Researcher: The target is the acyl-CoA thioesterase-like N-terminal HotDog domain-containing protein from Burkholderiales.

Target sequence: MSDSNYFTRMQRGLASAPAVAGLLGGVVRVADLVAGTLESDYIATRAFLNPAGQVQGGMLGAMLDDVTAMLVTATLADGEFCTTLNLNLSFLRPAQAGPLLGRARLERRGRNVCNVVGELRQDGQVVAIATAICMLVRPA

Starting minibinder: RPPFDFRELVGLEAYLRFMERAVESLEAFIEYVKKNPDDMNITEEDIEELREFLEYFKEEVEEAEEELARQ

Modeller: All structures and binding outcomes here are computed predictions, not measurements.

Researcher: The first step is F18I. In the binder's second helix, F18 rests against target L89, S90, I129, A130 and T131. What happens?

Modeller: The modelled interaction gets weaker, and the binder cannot be placed reliably. A shorter, branched side chain probably cannot cover this patch of sheet as the flat ring does.

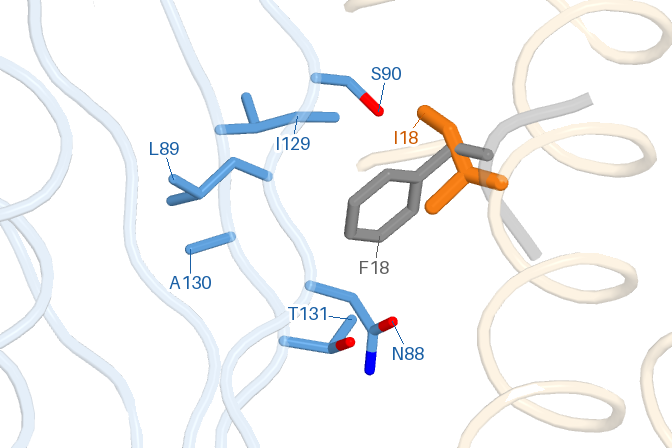
F18I near target L89, S90 and I129, with the old side chain gray, the new one orange and target residues blue. Dashes in these pictures mark polar contacts in a single prediction; only those that persist from model to model count as bonds in the text.

Researcher: What about L26N, D46E and Y56F? Binder L26 grazes target I133, while D46 and Y56 hydrogen-bond to target N112 and E107, respectively.

Modeller: The set is predicted to be neutral and is not kept. Both hydrogen bonds go, but the longer E46 reaches target V113 and M135, perhaps compensating.

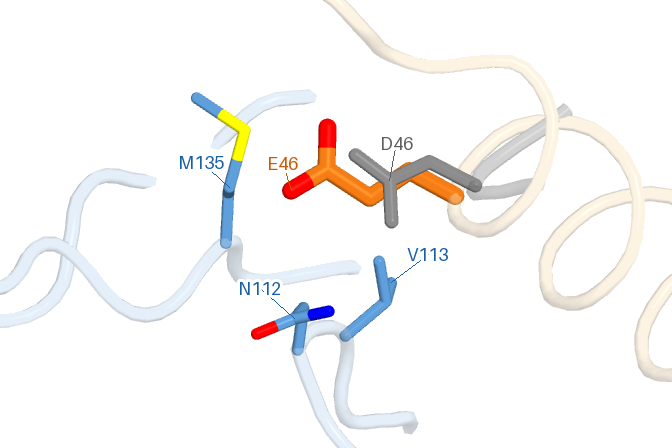
D46E beside target N112, V113 and M135.

Researcher: And R21Y with F53V? Binder R21 hydrogen-bonds to target L89 and S90, and F53, in the third helix, covers target R108, V113, C114, N115 and I133.

Modeller: Predicted binding is about the same, so the starting design remains the baseline. Y21 only brushes target N88, while V53 retains target N115 and I133. Neither the arginine's bonds nor the full ring seems essential.

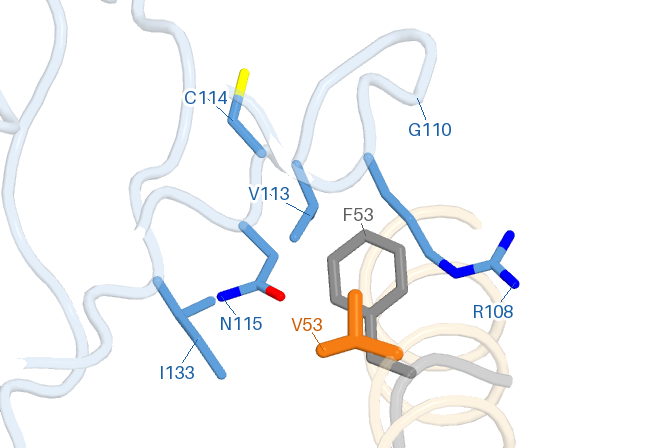
F53V with target V113, N115 and I133.

Researcher: Next come F6M and F18P. Binder F6, in the first helix, touches target V117, G118 and I129, adjoining the patch under F18.

Modeller: The calculation disfavors the pair and gives no dependable pose. Proline removes the ring and may distort the helix, though its effect cannot be separated from that of F6M.

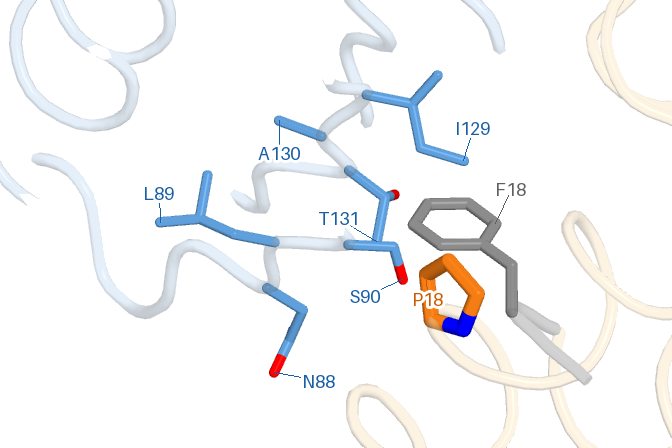
F18P near target L89, S90 and I129.

Researcher: Suppose F18N, over that same patch, comes with L50W, where the binder's leucine touches target V113?

Modeller: That is a far poorer predicted binder, with no trustworthy placement. A small polar amide may suit the largely nonpolar patch badly, and tryptophan may crowd the third helix against the target.

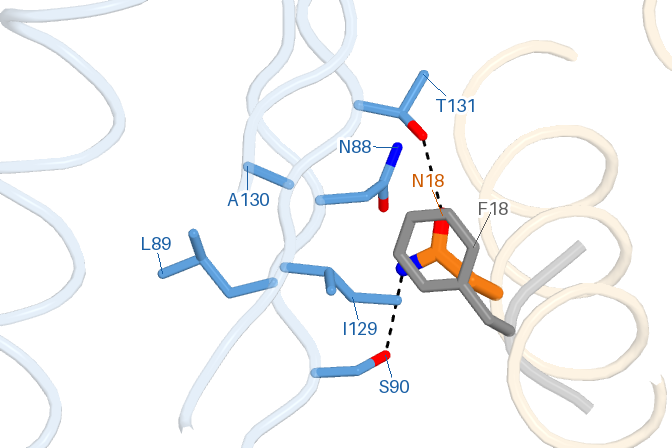
F18N near target L89, I129 and T131.

Researcher: How does E45V fare? This third-helix glutamate forms a salt bridge with target R111.

Modeller: It makes no appreciable difference to the prediction and is left behind. Valine still touches R111, so the charge pairing appears dispensable.

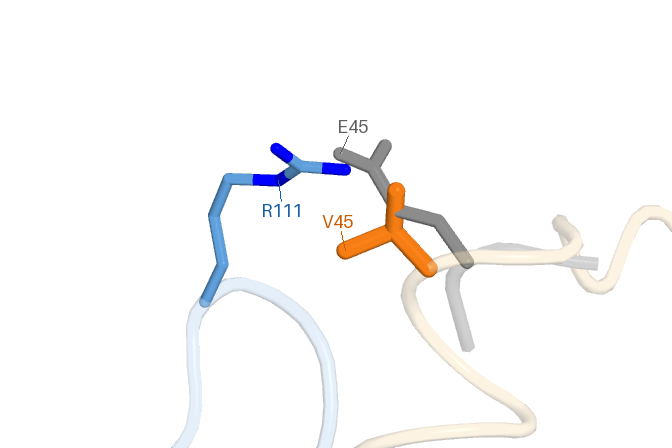
E45V beside target R111.

Researcher: What of L9K and F29W? Binder L9 lies against target V126, and F29 against target L85.

Modeller: The modelled interaction holds steady, and the baseline stays. K9 forms a salt bridge with target E119, and W29 hydrogen-bonds to the L85 backbone. Repulsion between the lysine and target R121 may offset those gains.

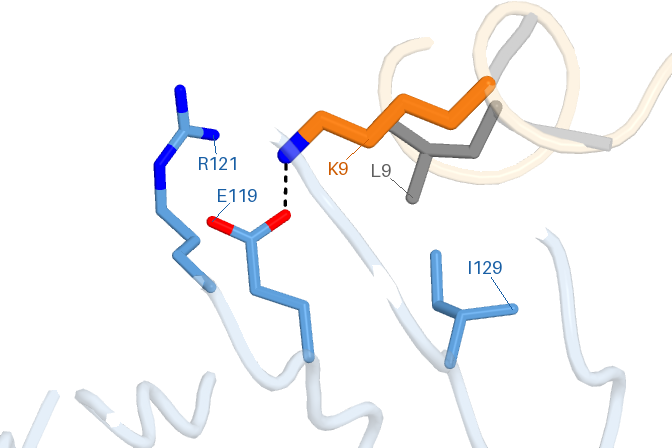
L9K near target E119 and R121, with the old binder overlaid on the new pose.

Researcher: And F57M, where the binder's third-helix ring meets target N115?

Modeller: It is computed to be neutral and is not adopted. Methionine scarcely reaches N115, suggesting that this contact contributes little.

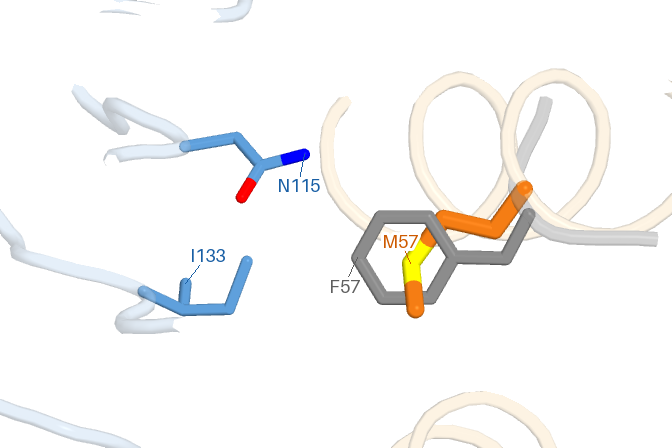
F57M with target N115 and I133.

Researcher: Now P3A and Y56L. P3, in the binder's opening loop, touches target T37 and R105, while Y56 contacts target E107 and R108.

Modeller: The calculation has no preference, so neither is kept. A3 makes only glancing contacts, and L56 retains R108 without bonding to E107. Again the tyrosine's hydrogen bond looks optional.

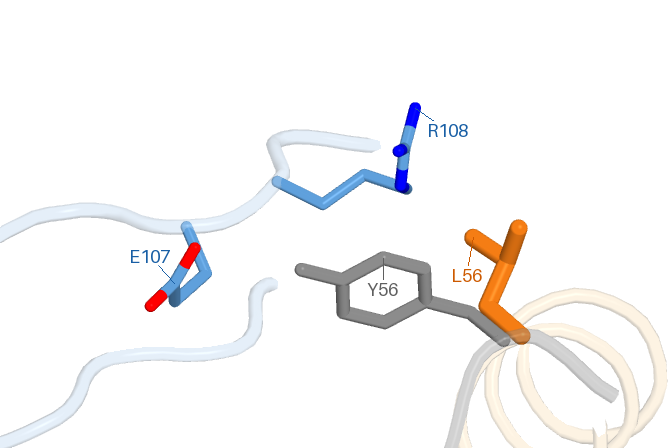
Y56L beside target E107 and R108.

Researcher: What do F4Y, F18M and L26K do? Binder F4 lies across target R103, A104, R105, V117 and E119. F18 covers the patch around target I129, and L26 skims target I133.

Modeller: They are predicted to be strongly deleterious, leaving no credible pose. The loss fits the other F18 replacements, but the added hydroxyl or a charge near I133 could also hurt.

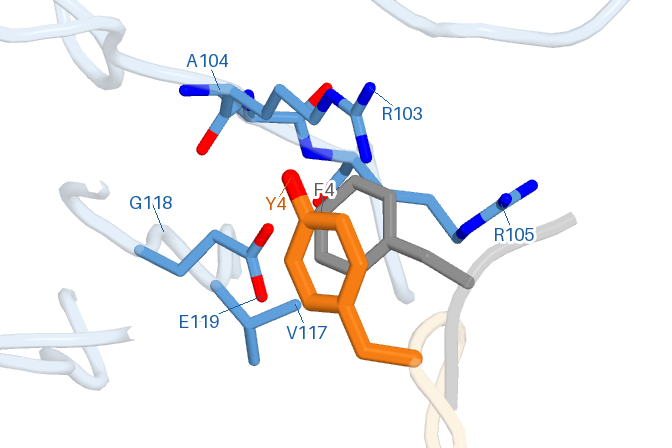
F4Y near target R103, R105, V117 and E119.

Researcher: How about L50M alone, at the binder's contact with target V113?

Modeller: Computed binding is essentially unchanged, and leucine stays. Methionine shifts to target I133, apparently trading one hydrophobic contact for another.

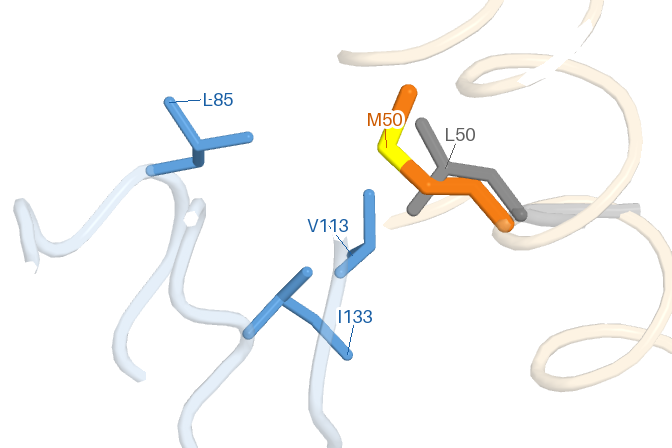
L50M with target L85, V113 and I133.

Researcher: Consider P3Y with E49Q. Binder P3 touches target T37 and R105. E49 lies along target G110, R111 and V113, hydrogen-bonding to the R111 backbone.

Modeller: The modelled interaction gets stronger, and both changes enter the baseline. Y3 rests on target T37 and R103, Q49 keeps the glutamate's contacts, and binder L9 gains target E119. The tyrosine's broader surface may help, but this step does not isolate it.

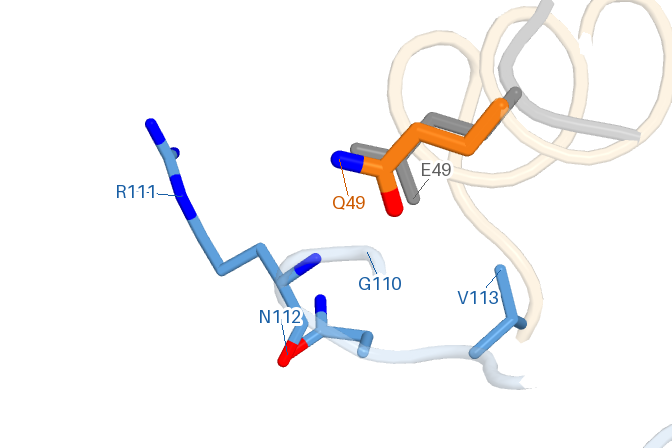
E49Q beside target G110, R111, N112 and V113.

Researcher: From there, what about L9F, F53W and F57L? Binder L9 touches target E119, F53 covers the area around target V113 and I133, and F57 meets target N115.

Modeller: The combination is computed to be highly unfavorable and is dropped. No reliable pose emerges. The larger rings may overfill their sites, although no single change can be blamed.

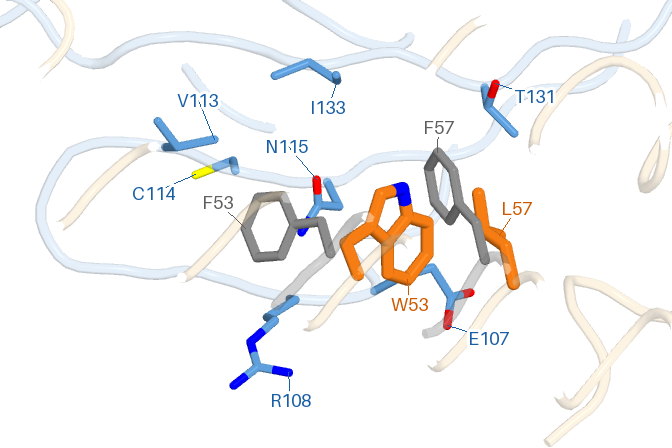
F53W and F57L near target V113, N115 and I133.

Researcher: And F6L with F53I? Binder F6 now contacts target V117, G118, I129 and A130, while F53 still spans target R108, V113, C114, N115 and I133.

Modeller: This is a better predicted binder and becomes the baseline. L6 keeps V117 and I129, I53 keeps N115 and I133, and binder Q49 gains a hydrogen bond to the target V113 backbone. Smaller hydrophobic side chains may let the helices settle more comfortably, though valine at 53 brought no gain alongside R21Y.

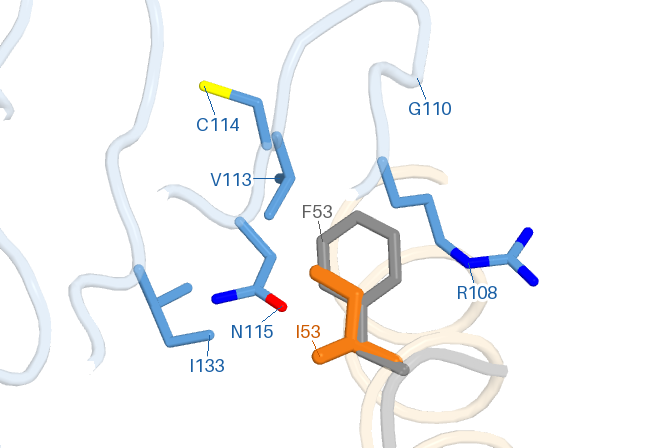
F53I with target V113, N115 and I133.

Researcher: Next are M40L, I53M and Y56N. Binder loop residue M40 grazes target L85, I53 touches target N115 and I133, and Y56 hydrogen-bonds to target E107.

Modeller: The prediction comes out level, so the baseline stands. M53 spreads onto target R108, V113 and C114, while L40 has no lasting contact and N56 loses the E107 bond. Gains and losses may cancel.

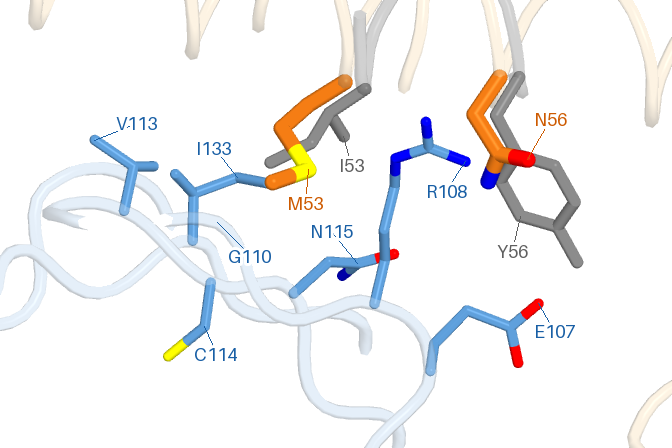
I53M and Y56N near target E107, R108, V113 and I133.

Researcher: What does the reversal Q49E do? The binder's glutamine hydrogen-bonds to the backbone of target R111, N112 and V113.

Modeller: It is favored by the calculation and carried forward. Glutamate keeps those bonds and also rests against R111. Its negative charge probably suits the backbone NH groups and the nearby arginine. This hints that P3Y drove the earlier gain, although the surrounding design was different.

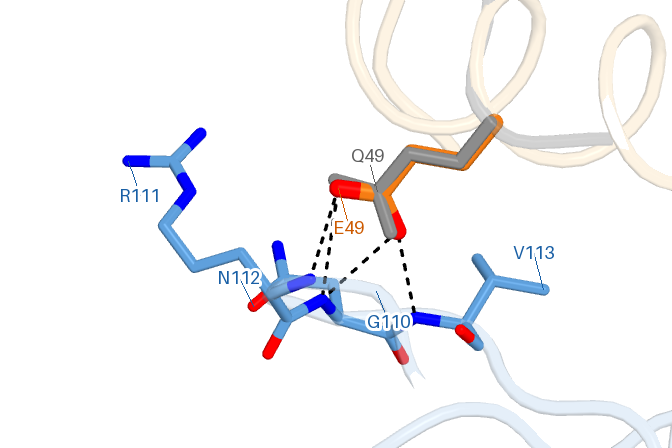
Q49E beside target G110, R111, N112 and V113.

Researcher: Then F4L, F29T and D46V? Binder F4 lies across the target strands bearing R105 and V117, F29 touches target L85, and D46 hydrogen-bonds to target N112.

Modeller: Together they are predicted to be beneficial, and they join the baseline. L4 preserves the old contacts, including a backbone hydrogen bond to R105. T29 hydrogen-bonds to target N86, and V46 settles against target V113 and M135. Both new pairings look chemically well matched, but the credit cannot be divided.

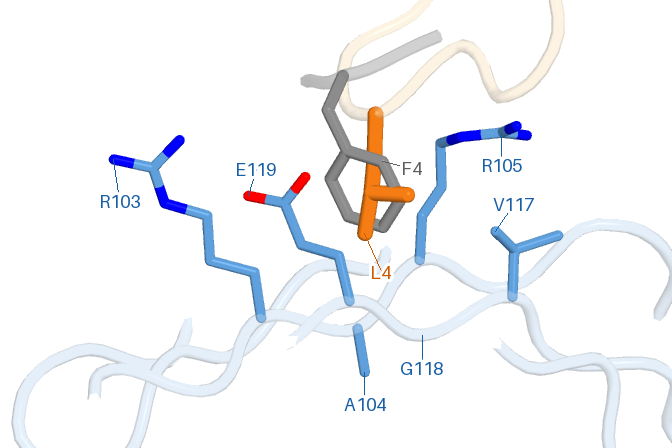
F4L with target R103, R105, V117 and E119.

Researcher: What about Y32F and V33F, in the binder's second helix? Neither old residue consistently touches the target.

Modeller: The pair is computed to be favorable and is kept. F32 still makes no stable contact, whereas F33 reaches target L85. It may restore the hydrophobic cover that F29 once gave, though an indirect effect of F32 remains possible.

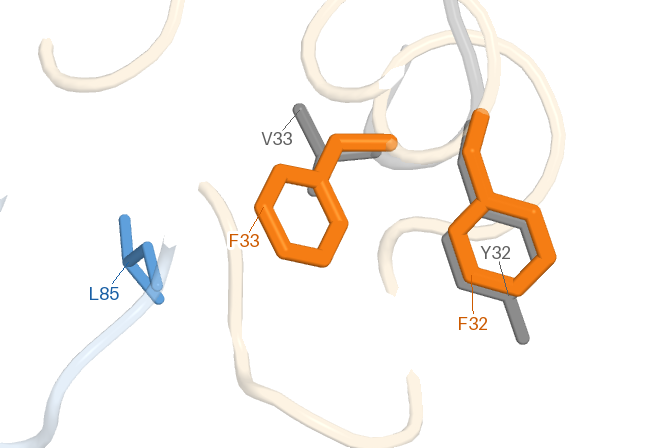
V33F and Y32F with target L85.

Researcher: Which design is best overall?

Modeller: That one, a far better predicted binder than the start, with a confidently modelled interface. It carries P3Y, F4L, F6L, F29T, Y32F, V33F, D46V and F53I.

Final sequence: RPYLDLRELVGLEAYLRFMERAVESLEATIEFFKKNPDDMNITEEVIEELREILEYFKEEVEEAEEELARQ

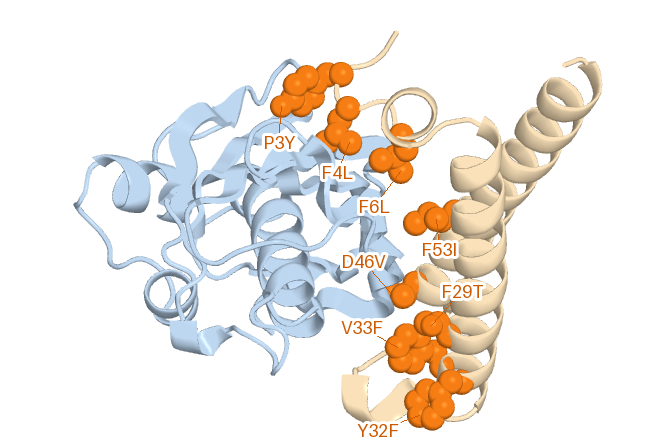
The final complex, with the target pale blue, the binder pale orange and side chains that differ from the start as orange spheres.

Researcher: So what does this target want from a binder?

Modeller: The predictions favor hydrophobic cover across its strands, anchored by binder F18 over target L89, S90 and I129 to T131. Around that ring they favor aliphatic residues: L4 and L6 near target V117, V46 on target V113 and M135, and I53 on target I133. Aromatics fit at binder position 3, by target T37 and R103, and at 33, by target L85. Apart from F18, these preferences rest on combined changes.

Among polar contacts, the best supported is binder glutamate 49 against the backbone of target R111 to V113. The small hydroxyl residues S25 and T29 pair with target N86, while the bonds from binder R21, E45 and Y56 appear replaceable. The predictions argue against replacing F18 and, less certainly because other changes came along, against tryptophan at binder positions 50 or 53.